# Side-chain swaps in a minibinder for the acetolactate synthase small subunit

The starting design was a 66-residue minibinder that laid two helices against its target, the small subunit of bacterial acetolactate synthase. All structures here were computed, so every effect on binding is a prediction rather than a measurement.

Target: MSEKLKYTIIVFTENETGMLSRVVSVFTRRHINVESLTTSKSSMKGIYRFTIVVRVTRDMVEKLVAQLEKQIDVVKAFYYEPDEIVYQEVALYKVPTHIFANSNKVETLIRQHNAKVLMIEPEYIVIEKTGHEHETEALLEELTNIGIYEFVRSGRIAIVKPMERLNKYLASLEEQVNTNGTGH

Starting design: SEIEDFGVLFNQFAHIPDAEKLKEVIRIIAKERVENSDDPELIKEIKELADAYLKKVEELEKERNQ

The binder's first helix set Leu9 and Phe13 against the target's Phe100, with Phe13 also reaching the target's strands at Val117, Ile120 and Ile125. The second helix lay across target residues Ile120 to Pro122 and continued toward the target's Ala101. Salt bridges joined binder Lys21 to target Glu121, and binder Arg33 to target Glu107.

Each variant carried one swap in the binder and was compared with the best design so far, which we will call the template.

## Isoleucine in place of Val25

Val25, on the second helix, rested against the target's Ile120 and Glu121. With isoleucine there, predicted affinity fell far below the template's. The variant could not be placed reliably on the target. Isoleucine is only one carbon larger, which suggests that this spot had little room to spare.

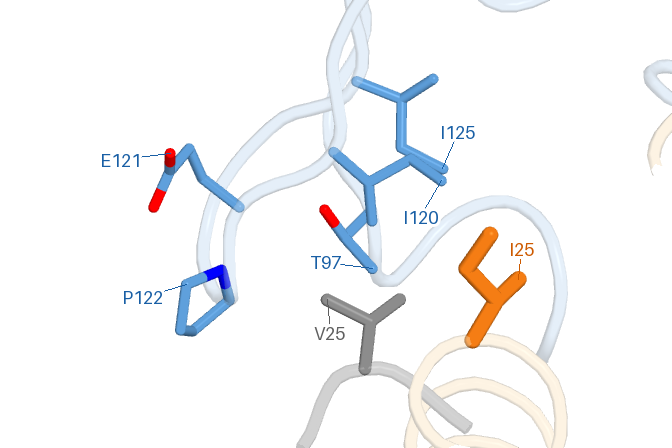
Isoleucine (orange) in place of Val25 (gray), with target residues in blue, including Ile120, Glu121 and Pro122. Only one of the repeated predictions is pictured each time, with dashes for its possible hydrogen bonds; the discussion ignores those that don't recur across predictions.

## Leucine in place of Phe6

Phe6, on the first helix, had no lasting contact with the target. Following the swap to leucine, the modelled complex was about equally stable, and the template stayed. Leucine made no steady contact either. Elsewhere, binder Arg33 gained a hydrogen bond to the target's Ser103 backbone while binder Ile29 left the target's Thr97, changes that may have offset each other.

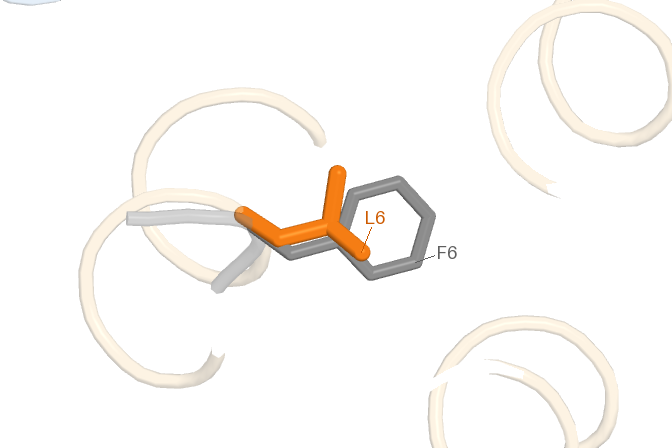
Leucine in place of Phe6, with no target residue near enough to be drawn.

## Glycine in place of Phe13

Next came glycine in place of Phe13, whose ring sat among the target's Phe100, Val117, Ile120 and Ile125. Predicted binding was diminished by it. No dependable bound arrangement emerged. Glycine probably left that hydrophobic patch uncovered, and its flexibility may also have unsettled the first helix.

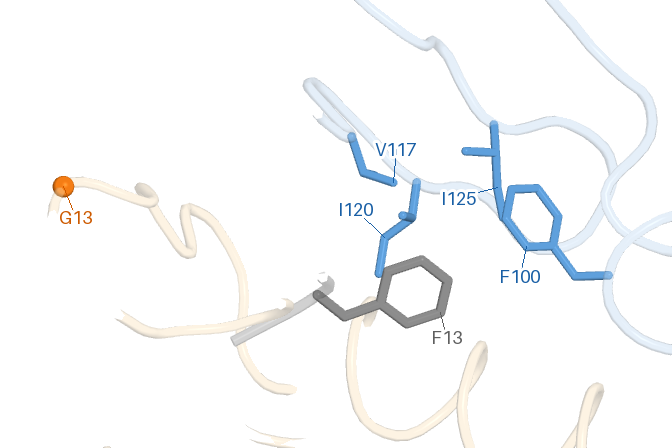
Glycine in place of Phe13, overlaid on the template's pose beside target Phe100, Val117, Ile120 and Ile125.

## Glycine in place of Glu32

Glu32, on the second helix, leaned on the target's Ala101. Grafting glycine onto the template here improved its predicted grip, and this variant became the new template.

Glycine only grazed that alanine, and binder Ile29 lost the target's Thr97. On the first helix, however, Gln12 gained contact with the target's Lys116 and Val117, including a hydrogen bond to the latter's backbone. Removing a long, charged side chain may have let the binder settle more favorably against the strand.

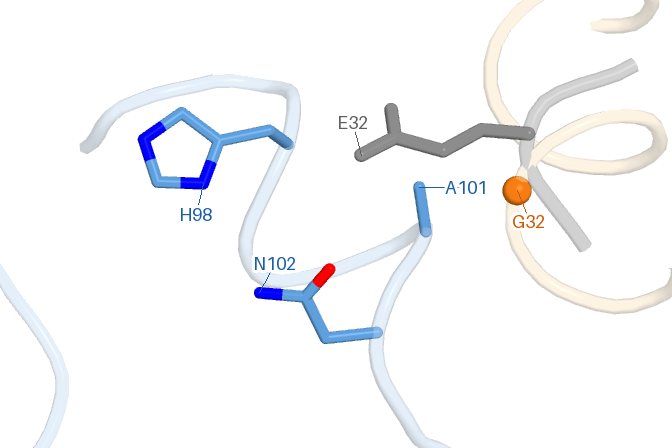
Glycine in place of Glu32, near target His98, Ala101 and Asn102.

## Asparagine in place of Asp5

In this template, Asp5 on the first helix formed a hydrogen bond with the target's Asn104 and a salt bridge with its Arg111. The asparagine variant roughly matched the template in predicted binding and was not kept. The neutral amide touched the target's Glu107 and hydrogen-bonded to its Arg111, while binder Glu2 took up a hydrogen bond to target Asn104. This rearrangement apparently made up for the lost charge.

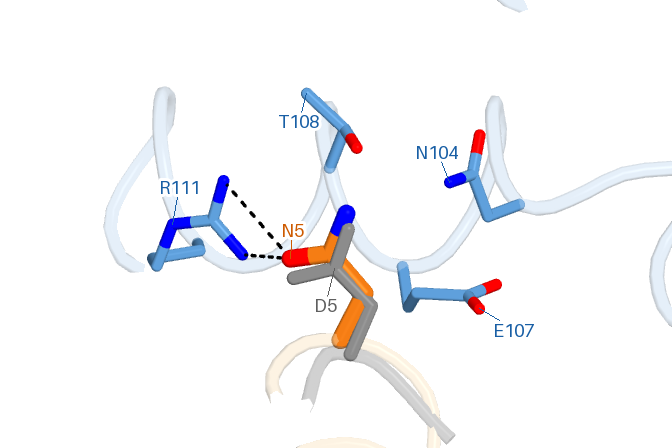
Asparagine in place of Asp5, among target Asn104, Glu107, Thr108 and Arg111.

## Histidine in place of Ile29

Ile29, on the second helix, lay against the target's Phe100. With histidine there, the binder was expected to bind far less strongly. Its position on the target became uncertain. A flat, polar ring was probably a poor substitute for a branched hydrocarbon at this nonpolar contact.

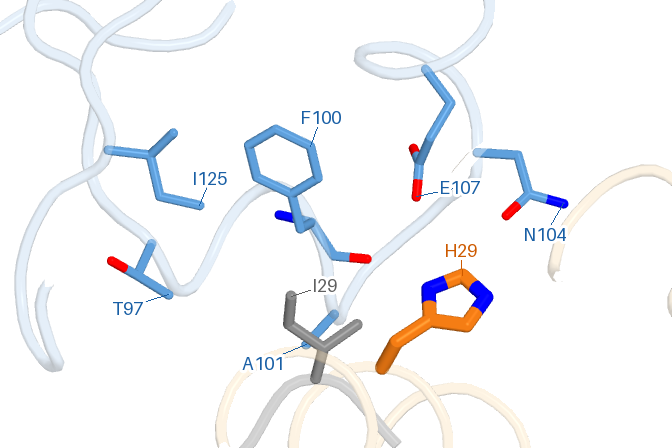
Histidine in place of Ile29, with target residues including Thr97, Phe100 and Ala101.

## Asparagine in place of Ile16

Ile16, in the loop between the helices, touched the target's Met119 and Ile120. With asparagine, computed affinity dropped below the template's. The new side chain held no steady contact. Binder Val8 picked up the target's Glu107 and Ile110, but binder Leu9, Gln12 and Phe13 lost target Glu107, Lys116 and Val117, respectively. A polar amide beside a greasy surface may have shifted the first helix unfavorably.

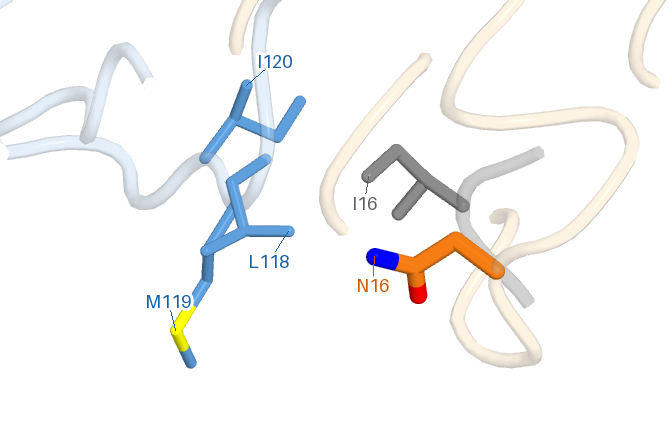
Asparagine in place of Ile16, beside target Leu118, Met119 and Ile120.

## Alanine in place of Ile16

The same loop isoleucine, still against the target's Met119 and Ile120, was then shortened to alanine. Following this swap, the complex was predicted to be about as stable, and Ile16 stayed.

Alanine also lost the loop's contacts. Binder Gln12 let go of the target's Lys116 and Val117, while binder Val8 gained target Glu107, Ile110 and Arg111. The isoleucine's packing thus seemed dispensable, so asparagine's penalty more likely came from its polarity or backbone preferences.

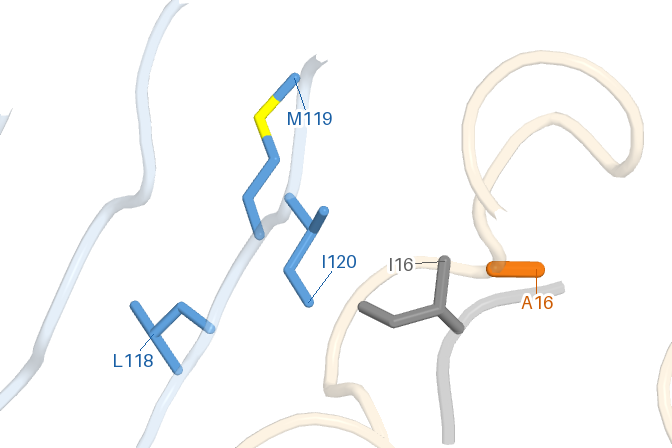
Alanine in place of Ile16, beside target Leu118, Met119 and Ile120.

## Tryptophan in place of Glu24

Here tryptophan replaced Glu24, a second-helix residue touching Pro122 in a target loop. Modelled binding was greatly diminished. Tryptophan touched the same proline, so the contacts did not explain the loss. Its bulk, or the missing negative charge, may have mattered.

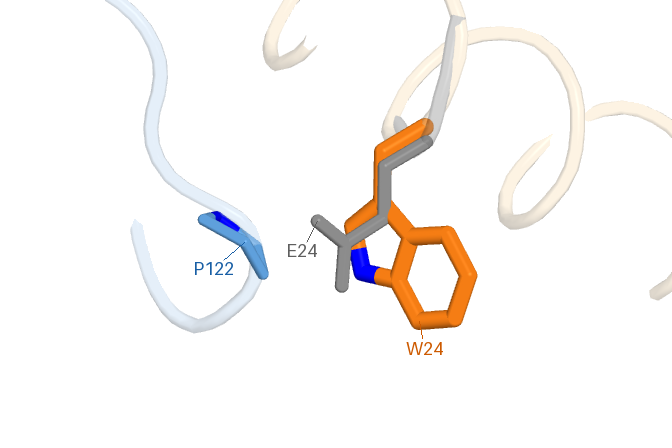
Tryptophan in place of Glu24, next to target Pro122.

## Methionine in place of His15

His15, at the end of the first helix, had originally hydrogen-bonded to the target's Val117 backbone but had no lasting contact in this template. Grafting in methionine loosened the predicted grip. Methionine found no steady partner either, leaving no clear cause at the interface.

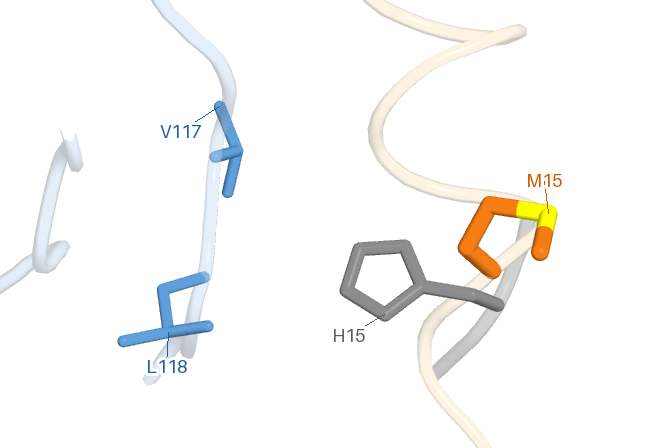
Methionine in place of His15, near target Val117 and Leu118.

## Tryptophan in place of His15

Tryptophan then took the place of the same unengaged histidine. In predicted binding, this variant underperformed the template by a wide margin. The larger ring did reach the target's Leu118, so an added contact was no guarantee of improvement. Taken with methionine, the result hinted that this position preferred a more polar side chain.

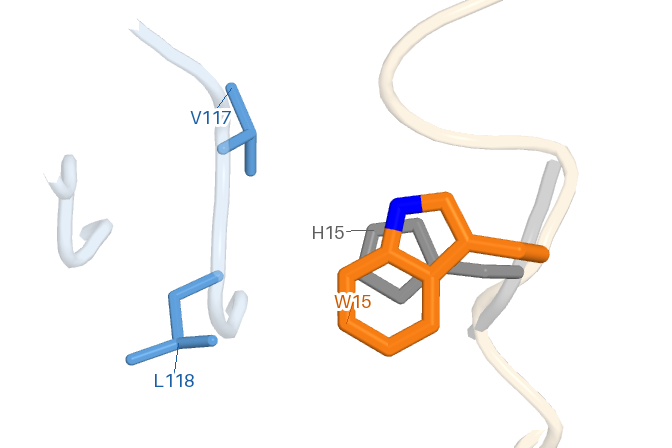
Tryptophan in place of His15, near target Val117 and Leu118.

## Histidine in place of Asn36

Asn36, on the second helix, hydrogen-bonded to the backbone of the target's Ala101. Given histidine instead, the binder was expected to bind about as strongly, and the template was unchanged. Histidine gave up that bond and rested against the target's Asn102, apparently an even trade.

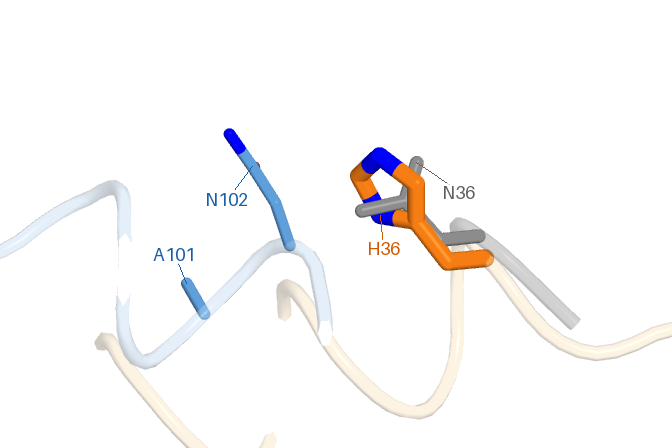
Histidine in place of Asn36, beside target Ala101 and Asn102.

## Leucine in place of Phe6, alongside Gly32

Leucine was tried again at position 6, now in the template carrying Gly32, where Phe6 just brushed the target's Glu107. Predicted affinity improved, and this variant became the template.

Leucine brushed that glutamate just as lightly, while binder Glu2 gained contact with the target's Asn104. The benefit was probably indirect, perhaps through the seating of the first helix. Notice that the same swap had been neutral earlier, so its value seemed to depend on the residue at position 32.

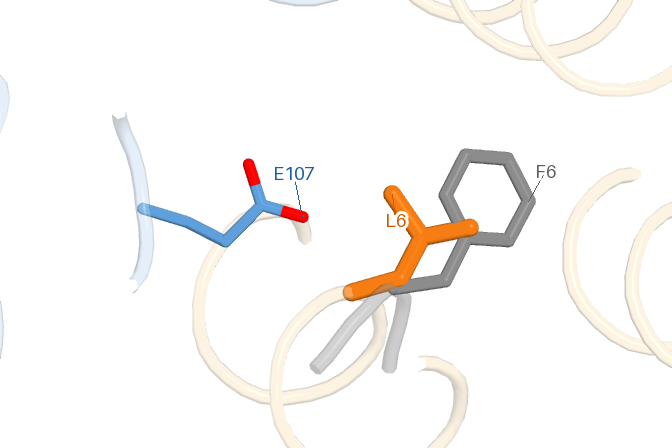
Leucine in place of Phe6, near target Glu107.

## Asparagine in place of Ile29

Ile29 still lay against the target's Phe100. Following a swap to asparagine, the modelled complex was far less stable, and no trustworthy placement of the binder emerged. Histidine and asparagine differ in size and shape but are both polar, which pointed to a need for hydrophobic packing here.

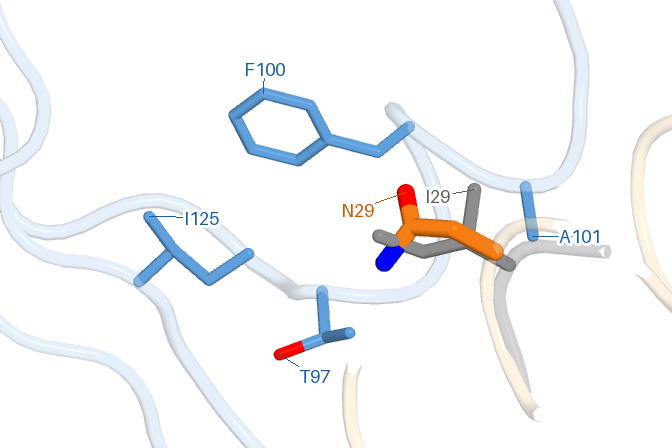
Asparagine in place of Ile29, overlaid on the template's pose near target Thr97, Phe100, Ala101 and Ile125.

## Valine in place of Leu9

This variant put valine in place of Leu9, which reached from the first helix to the target's Phe100 and Glu107. Computed binding was weakened by it. Valine kept both partners, and binder Asp5 and Asn36 even gained contact with target Glu107 and Asn102, respectively. The contacts alone did not account for the result. Valine is shorter and branches close to the backbone, so it may have packed less snugly or suited the helix less well.

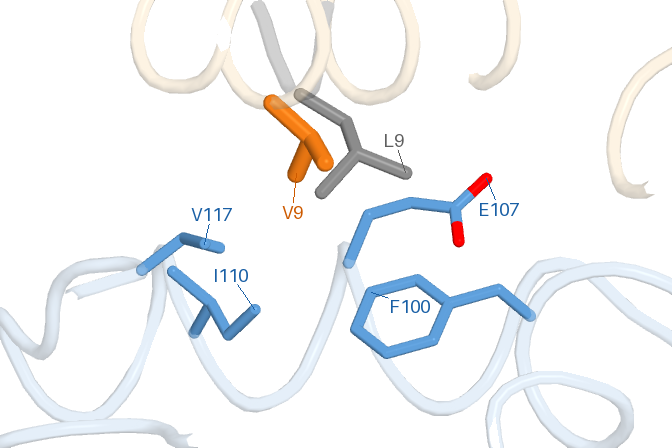
Valine in place of Leu9, facing target Phe100, Glu107, Ile110 and Val117.

## Alanine in place of Leu22

Leu22, early in the second helix, pressed on the target's Ile120. Grafting alanine onto the template tightened its predicted grip, and the swap was carried forward.

Alanine scarcely reached that isoleucine, but binder Asp5, Phe13 and Ile29 gained packing against target Arg111, Ile125 and Thr97, respectively. Meanwhile, binder Val25 lost the target's Pro122, and binder Asn36 lost a hydrogen bond to the target's Asn102 backbone. A small, helix-friendly side chain may have allowed the larger hydrophobic residues to seat better.

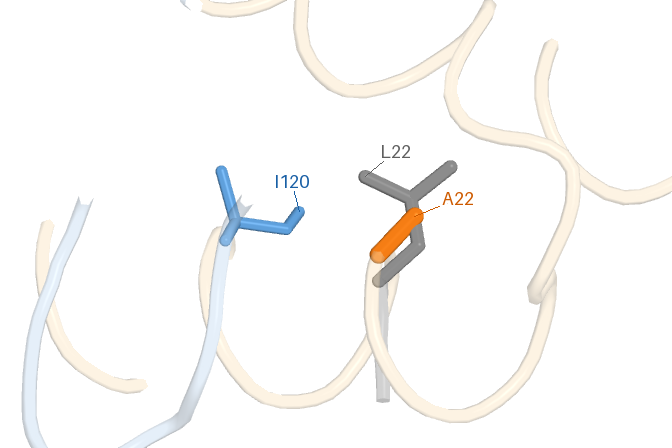
Alanine in place of Leu22, next to target Ile120.

## Isoleucine in place of Gln12

Gln12, on the first helix, touched the target's Val117 and hydrogen-bonded to its backbone. The isoleucine variant fell short of the template in predicted binding. It kept the packing, but a hydrocarbon side chain could not supply the hydrogen bond, which was the likely cost. Binder Asp5 also lost its packing against the target's Arg111.

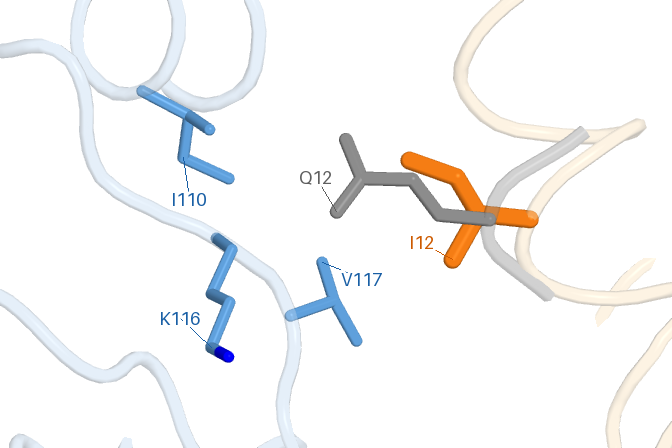
Isoleucine in place of Gln12, near target Ile110, Lys116 and Val117.

## The final design and what this target wanted

The best design combined leucine in place of Phe6, alanine in place of Leu22 and glycine in place of Glu32. It was predicted to bind far better than the start, with a confidently modelled interface.

Final design: SEIEDLGVLFNQFAHIPDAEKAKEVIRIIAKGRVENSDDPELIKEIKELADAYLKKVEELEKERNQ

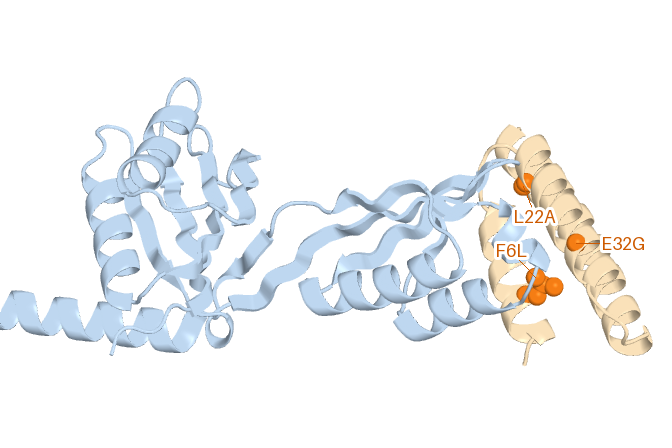
The final complex, with the target pale blue, the binder pale orange and the side chains changed from the start as orange spheres.

The predictions favored a closely fitted hydrophobic center, with binder Leu9 and Ile29 on the target's Phe100, and binder Phe13 and Val25 on the strand surface around the target's Ile120. They preferred leucine's reach at position 9, a large ring at 13, compact valine at 25 and a nonpolar side chain at 29.

Around that center, they favored a side chain at binder position 12 that could hydrogen-bond to the target's Val117 backbone. Binder Asp5, Lys21 and Arg33 formed salt bridges with target Arg111, Glu121 and Glu107, respectively, although asparagine served about as well at position 5 and the other two were never varied. All the predicted gains came from smaller side chains that ended up hardly touching the target, at binder positions 32, 22 and, once Gly32 was present, 6.

The predictions argued against trimming the binder's Leu9 or Phe13, enlarging its Val25, or placing polar residues at 29 or asparagine at 16. They also disfavored the hydrophobic replacements tried at the binder's polar positions 12, 15 and 24, even when those kept or added a contact with the target.